The target is an Lrp/AsnC family transcriptional regulator from Eubacteriales, possibly a single domain of it: MELDHIDRQILVIMQDNARIPLQELADRVGVSRPTMHDRVKKLVQRGYISKFHTDIDPDHMGYPVLAWVGLLTEQGESAHRTLDELREIPEIEAAYVVTGHFDILVKVRAQTNSHLQRILFEKIDRVFGFQRSETMIVLSAAVEKHGLDPSLWQNAKEDERGISKSLGHPKND

The starting design is a 64-residue minibinder: GDYYEEFKQLIQIESKEELEEFLAGSKIYAAEIEEKEERDENQERYYEFLLYNIETLKEELARR

The predicted pose of the binder on its target:
Amino acid sequence: MELDHIDRQILVIMQDNARIPLQELADRVGVSRPTMHDRVKKLVQRGYISKFHTDIDPDHMGYPVLAWVGLLTEQGESAHRTLDELREIPEIEAAYVVTGHFDILVKVRAQTNSHLQRILFEKIDRVFGFQRSETMIVLSAAVEKHGLDPSLWQNAKEDERGISKSLGHPKND
Amino acid sequence: GDYYEEFKQLIQIESKEELEEFLAGSKIYAAEIEEKEERDENQERYYEFLLYNIETLKEELARR
């Protein structure tokens, strides 16, 4: 079953404020509180709301250094071991198997530049199959979003009531 | 990549405070490696790099 307009309104509001009181959400969308409860429950059950979590600020936790590390690793059947060993490194926030020059792209959080170098030499360089790495320290975050921008999906099934628009493309840039 | 070139690029853009922190951390880690009874080839390369970092950071801080 596809998302309807009410479901998309719920998702837009909740993506911005997951702690919104259920009655307030119901009022804003224009449905009863029991109806809203059922809608949210179904969005979770259907997997549109996948998880509730809290983002903790790494800077406040003493981990202000962010780096991307491109890894070149041995190919073949042992690649699974490489990934298993990367999973054991707590300073790695994410690791992706990618196309292009690198085999794996790793997101690393560190307390200081010297701590970052220690992580590289004592942990990352020791991973099974390791051949070489290149480190790209993040100097600033120009764009950093969490989740899909609502403009990509909140009107994906625009209803026919928008028929006063000219025939053609939806508004986009 | 070339850890030495990456390090040299980084120190050109870091503040004095950031370089002082980098120097302090490099000294601590170098001392930890010096205390090890055994070192593998990876630890020897890391130690050499730390000594290079320390010397280079001292020179840069003195220049500023």
């Amino acid at each position: 079953m596809e998302l309807d307009h009410i479901d998309r309104q719920i998702l837009v509001i909740m993506q911005d404020n997951a702690r919104i009181p259920l009655q307030e959400l119901a009022d804003r969308v224009g449905v009863s509180r029991p109806t809203m409860h059922d809608r949210v429950k179904k969005l979770v059950q259907r997997g549109y709301i996948s998880k509730f979590h809290t983002d903790i600020d790494p800077d406040h936790m003493g981990y202000p250094v962010l780096a991307w590390v491109g890894l070149l690793t041995e190919q073949g059947e042992s690649a699974h071991r490489t990934l298993d060993e990367l999973r054991e490194i707590p300073e790695i926030e994410a690791a992706y198997v990618v196309t292009g020059h690198f085999d794996i792209l790793v997101k690393v959080r560190a307390q200081t530049n010297s701590h970052l170098q220690r992580i590289l030499f004592e942990k990352i360089d020791r991973v099974f199959g390791f051949q070489r790495s290149e480190t790209m320290i993040v100097l600033s975050a120009a764009v950093e979003k969490h989740g899909l921008d609502p403009s990509l999906w909140q009107n994906a099934k625009e209803d026919e009531r928008g028929i006063s628009k000219s025939l053609g493309h939806p508004k986009n840039d | 990549g070339d850890y030495y070139e990456e390090f040299k690029q980084l120190i050109q853009i870091e503040s004095k405070e950031e370089l002082e922190e980098f120097l302090a951390g490099s000294k601590i880690y170098a001392a930890e490696i010096e205390e090890k009874e055994e070192r593998d080839e990876n630890q020897e390369r890391y130690y050499e790099f730390l000594l290079y970092n320390i010397e280079t950071l001292k020179e840069e801080l003195a220049r500023r």

The site spans a helical stretch of the target from Asn113 to Arg126, a strand from Arg132 to Ile137, and loop residues including Thr112 and Leu139. Residues numbered above 100 belong to the target, and all others to the binder. Every structure and binding effect here is inferred by computation, not observed in an experiment. Each mutant is built on the best design so far and compared with it.

## Mutant 1: position 26

Does p.Ser26Asp improve recognition of the target? No, predicted recognition is far worse. Ser26, in the binder's second helix, only grazes Ser114, and with aspartate no reliable binding arrangement emerges. There may be little room here for a larger, charged group.

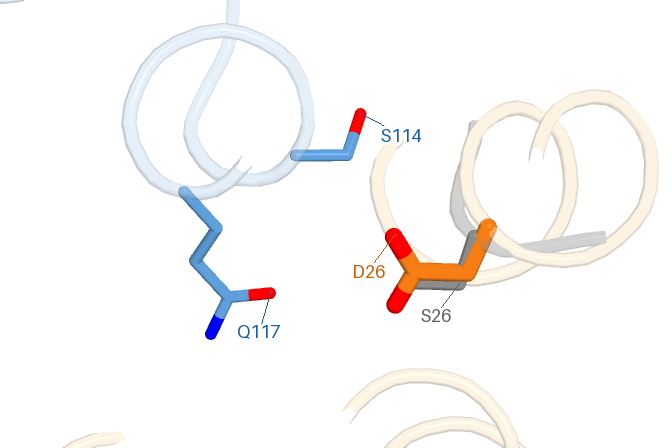
The p.Ser26Asp mutant is laid onto the earlier pose near Ser114 and Gln117, with the old side chain gray, the new one orange and target residues blue. Throughout, dashed lines are the polar contacts of just the one model drawn; the discussion ignores those that don't recur across predictions.

## Mutant 2: position 2

Is it true that p.Asp2Asn and the best design so far bind about equally? Yes, their predicted binding is about equal. Asp2, in the opening loop, has no lasting target contact. Asparagine brushes Ser133, while Gly1 loses its backbone hydrogen bond to that residue. The charge seems unimportant, and the substitution is not kept.

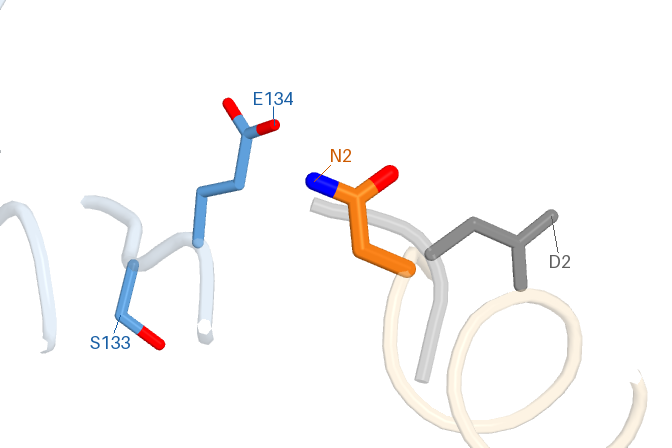
The p.Asp2Asn substitution is shown with Ser133 and Glu134.

## Mutant 3: position 46

Is p.Tyr46Met a stronger binder, a weaker one, or no different? It is predicted to be weaker. Tyr46, in the third helix, rests against Arg118, Phe121 and Glu122, whereas methionine reaches only Phe121. Tyr3 and Phe7 gain contacts, but Tyr29 and Asn42 lose some. A flexible chain probably covers this patch less well than a flat ring.

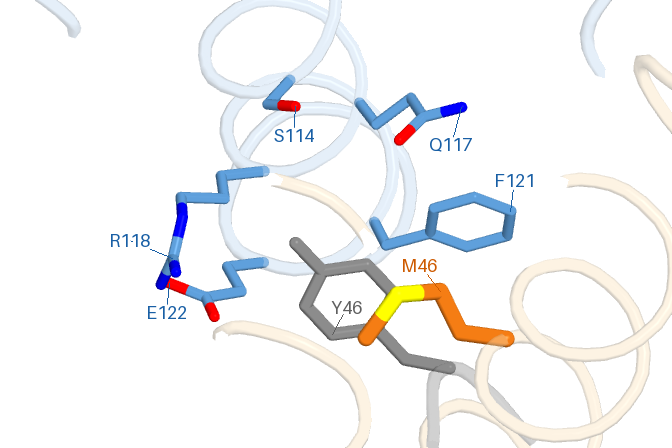
The p.Tyr46Met substitution is shown with Arg118, Phe121 and Glu122.

## Mutant 4: positions 1 and 21

What is the net effect of p.Gly1Phe + p.Glu21Ile? The prediction is a large loss in binding. Gly1 forms a backbone hydrogen bond with Ser133, and Glu21, in the second helix, lies against Thr112. With both replaced by hydrophobic residues, the binder has no dependable placement. Either substitution, or both, could be responsible.

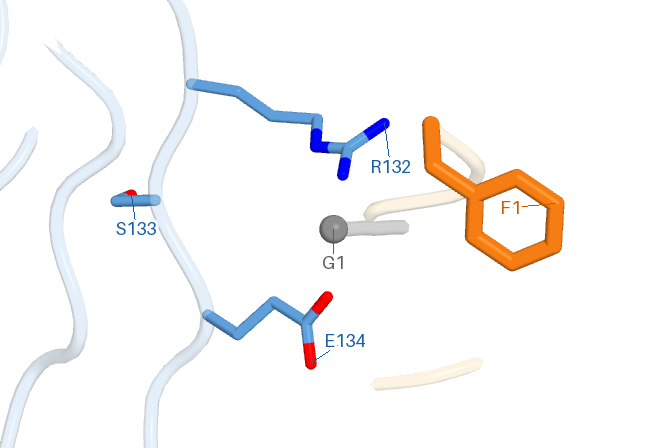
The p.Gly1Phe substitution is laid onto the earlier pose beside Arg132, Ser133 and Glu134.

## Mutant 5: position 6

If the binder carried p.Glu6Tyr, would binding get stronger? No, it is expected to weaken sharply. Glu6, in the first helix, hydrogen-bonds to the backbone of Thr135, and the tyrosine mutant finds no convincing fit. A bulky ring probably cannot reproduce that bond to the target's strand.

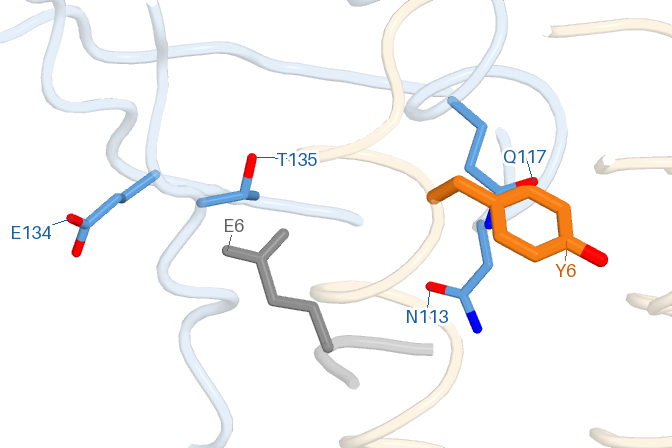
The p.Glu6Tyr mutant is laid onto the earlier pose near Glu134 and Thr135.

## Mutant 6: position 29

Does p.Tyr29Lys improve recognition? No, modelled recognition falls steeply. Tyr29, in the second helix, lies across Ser114, His115 and Arg118. With lysine, the binder's position becomes uncertain. Losing the ring's broad surface is a likely cause, and a positive charge near Arg118 may add to the cost.

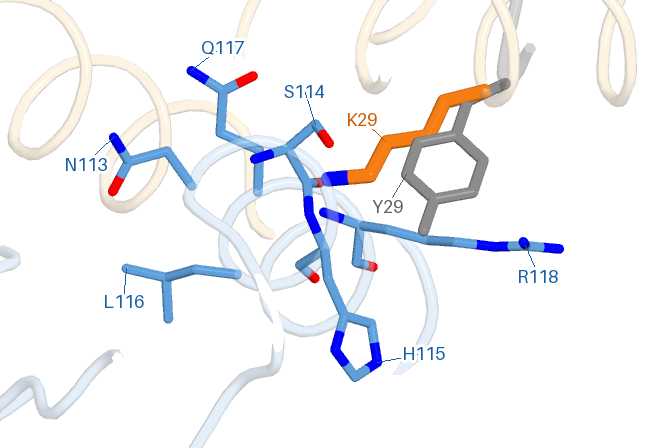
The p.Tyr29Lys mutant is laid onto the earlier pose near Ser114, His115 and Arg118.

## Mutant 7: position 22

True or false: does p.Phe22Met leave binding about the same? False; predicted binding is worse. Phe22, in the second helix, nestles against Asn113, Ser114 and Gln117. Methionine keeps the Asn113 contact and makes a backbone hydrogen bond with Ser114, but no longer packs against Ser114 or Gln117. The ring appears to suit this polar surface by covering more of it.

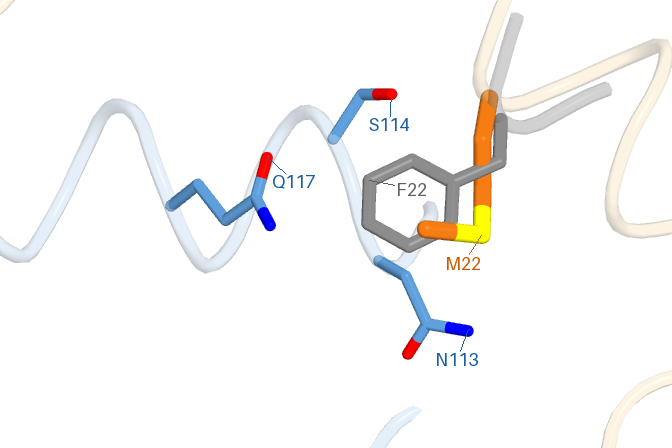
The p.Phe22Met substitution is shown with Asn113, Ser114 and Gln117.

## Mutant 8: position 14

Does p.Glu14Gln count as stronger, weaker or unchanged? It counts as stronger in the prediction. Either side chain, on the loop after the first helix, makes only glancing contact with Asn113, so the contacts do not explain the gain. This mutant becomes the best design so far.

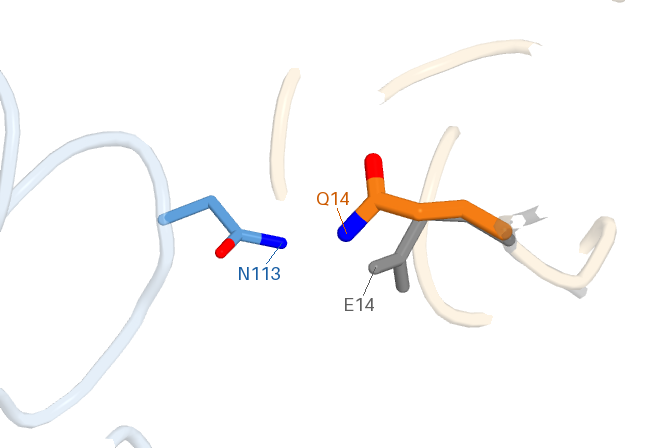
The p.Glu14Gln substitution is shown with Asn113.

## Mutant 9: position 40

What does p.Asp40Tyr do to binding overall? It brings a large predicted loss. Asp40, in the loop before the third helix, forms a salt bridge with Arg126. Tyrosine cannot supply the negative charge, which may be why no trustworthy complex results.

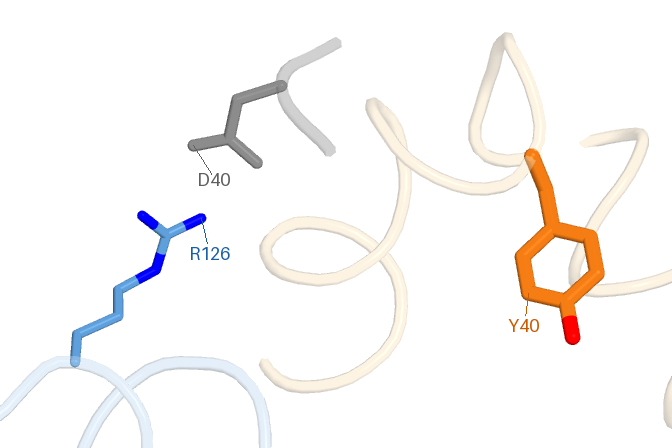
The p.Asp40Tyr mutant is laid onto the earlier pose beside Arg126.

## Mutant 10: position 40

Would p.Asp40Val strengthen binding? No, computed binding is much weaker. Valine also removes the salt bridge with Arg126 and leaves the binder without a clear placement. Since a small and a large uncharged residue fare alike, the missing carboxylate is a likelier cause than bulk.

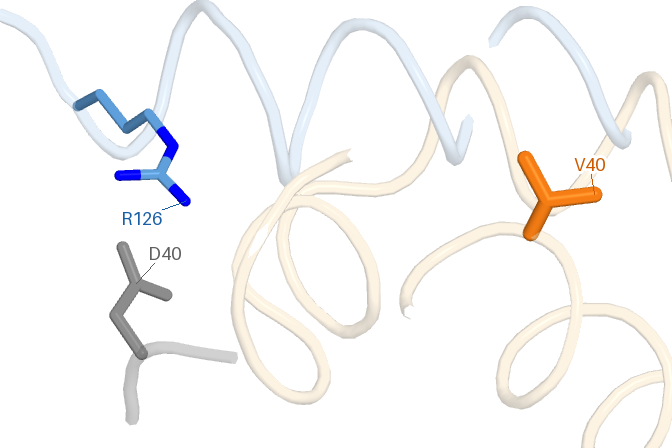
The p.Asp40Val mutant is laid onto the earlier pose beside Arg126.

## Mutant 11: position 46

Does p.Tyr46Phe give better recognition of the target? Yes, predicted recognition improves. Phenylalanine keeps tyrosine's contacts with Arg118, Phe121 and Glu122 and adds Gln117, while Arg45 now leans on Phe121. Together with the methionine result, this suggests that the ring matters and sits better without its hydroxyl. The substitution joins p.Glu14Gln in the best design so far.

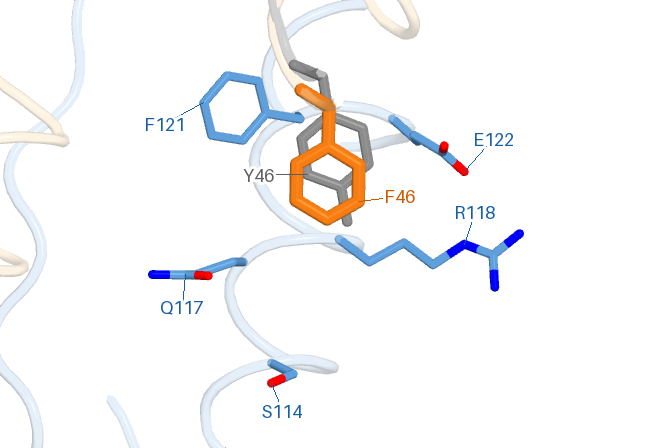
The p.Tyr46Phe substitution is shown with Gln117, Arg118, Phe121 and Glu122.

## Mutant 12: position 6

Is it true that p.Glu6Gln binds about as well as the best design so far? No, it is predicted to bind worse. Like glutamate, glutamine touches Thr135 and hydrogen-bonds to its backbone, though Asn42 loses contact with Arg126. The local contacts do not explain the drop, but both replacements at position 6 remove a negative charge, which may matter.

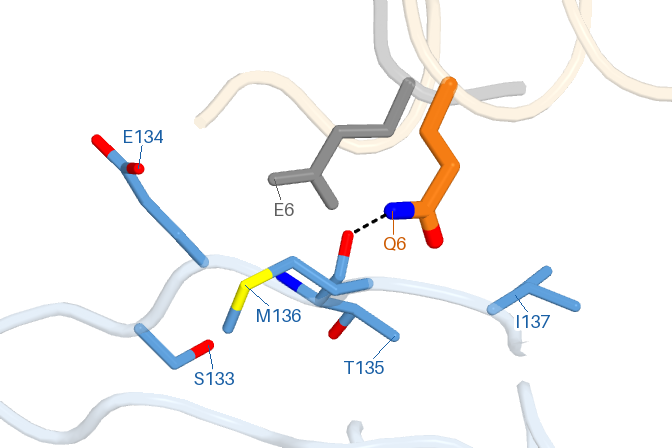
The p.Glu6Gln substitution is shown with Thr135 and its strand neighbors.

## Mutant 13: position 49

Where does p.Phe49Leu belong: stronger, weaker or no change? It belongs under no predicted change. Leucine, in the third helix, meets Gln117 and Phe121 just as phenylalanine does. Tyr3 and Phe7 gain contacts, while Asn42 loses Arg126 and Phe46 loses Glu122. A sizeable hydrophobic side chain seems sufficient here, but with no gain, Phe49 stays.

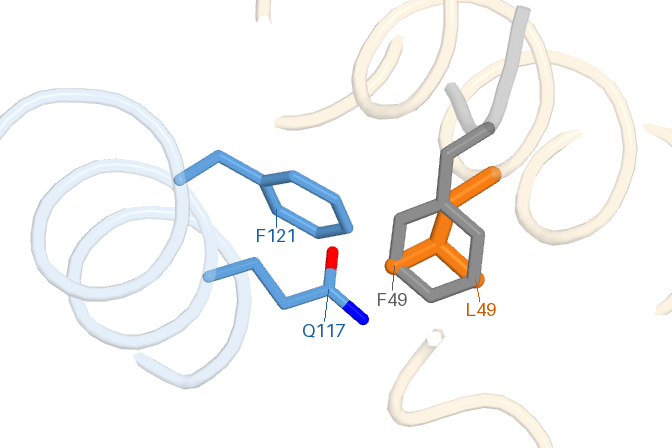
The p.Phe49Leu substitution is shown with Gln117 and Phe121.

## Mutant 14: position 29

What is the net result of p.Tyr29Gln? Modelled binding suffers a large loss. Glutamine still touches Ser114 and Arg118, and adds hydrogen bonds to the Ser114 backbone and to Arg118, but gives up His115. The new bonds apparently cannot replace the ring. Because glutamine is neutral, charge alone is unlikely to explain the earlier lysine result.

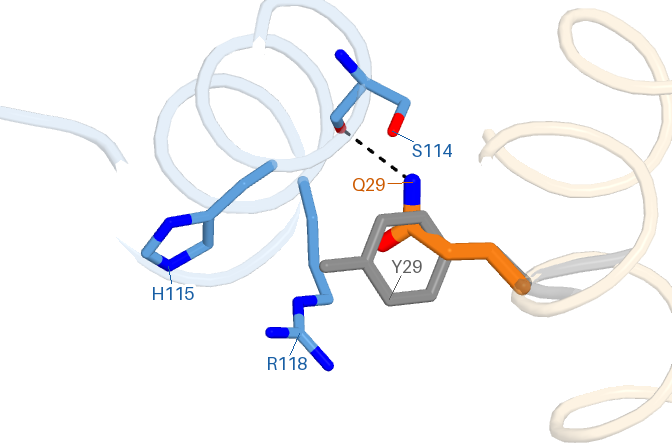
The p.Tyr29Gln substitution is shown with Ser114, His115 and Arg118.

## Mutant 15: positions 25 and 42

Would binding strengthen with p.Gly25Asp + p.Asn42Tyr? Yes, it is predicted to strengthen. In the second helix, Gly25 hardly reaches Ser114, whereas aspartate contacts both Ser114 and Thr112 and hydrogen-bonds to the latter. In the third helix, Asn42 touches Arg126 and hydrogen-bonds to the Phe121 backbone; tyrosine gives up that bond but spreads across Asp125 and Arg126.

Elsewhere, Ser26 gains a hydrogen bond to Ser114, Arg45 loses a salt bridge with Asp125, and Lys36 comes near the similarly charged Arg118. Wider coverage may outweigh these costs, though neither substitution can be credited alone. Both enter the best design so far.

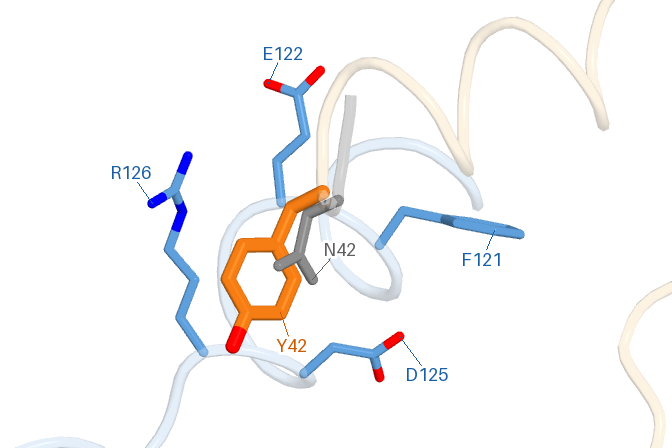
The p.Asn42Tyr substitution is shown with Phe121, Asp125 and Arg126.

## Mutant 16: position 26

Does p.Ser26Asp improve recognition in this new setting? No, predicted recognition again worsens greatly. Ser26 now hydrogen-bonds to Ser114, and aspartate leaves no credible bound arrangement. The same outcome arose before that bond or the neighboring Asp25 was present, so aspartate itself probably fits this spot poorly.

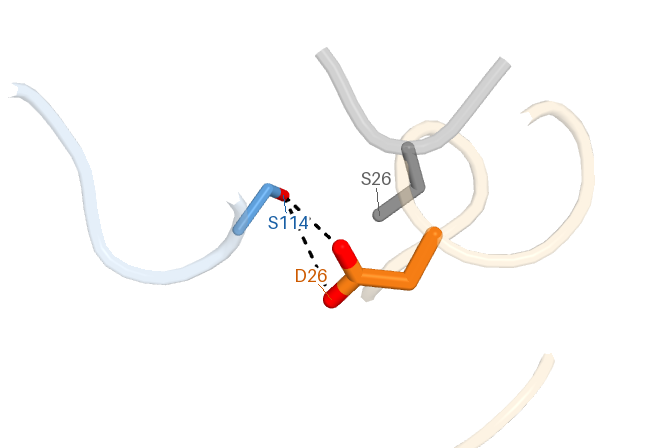
The p.Ser26Asp mutant is laid onto the earlier pose beside Ser114.

## What the target wants

The best design overall carries p.Glu14Gln + p.Gly25Asp + p.Asn42Tyr + p.Tyr46Phe. It is predicted to bind far better than the starting design, with a confidently modelled interface.

Its sequence is: GDYYEEFKQLIQIQSKEELEEFLADSKIYAAEIEEKEERDEYQERFYEFLLYNIETLKEELARR

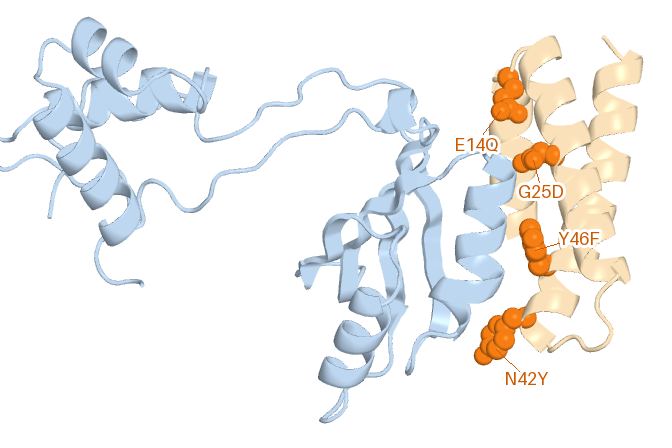
The final complex shows the target in pale blue and the binder in pale orange, with side chains that differ from the start as orange spheres.

The predictions favor aromatic rings along the target's helical stretch: Phe22 against Asn113, Ser114 and Gln117, Tyr29 across Ser114, His115 and Arg118, and Phe46 beside Phe121. At position 49, phenylalanine and leucine serve about equally. They also favor acidic residues at position 6, facing the Thr135 backbone, and at position 40, facing Arg126, along with serine at 26, glutamine at 14, and Asp25 and Tyr42 as a pair. Tyr3, Leu10, Ile13, Glu32 and Asn53 contribute contacts too, but remain untested.

The predictions argue against trading the rings at 22, 29 and 46 for flexible chains, even ones that add hydrogen bonds. They also disfavor removing the charge at 6 or 40, placing aspartate at 26, and combining phenylalanine at 1 with isoleucine at 21.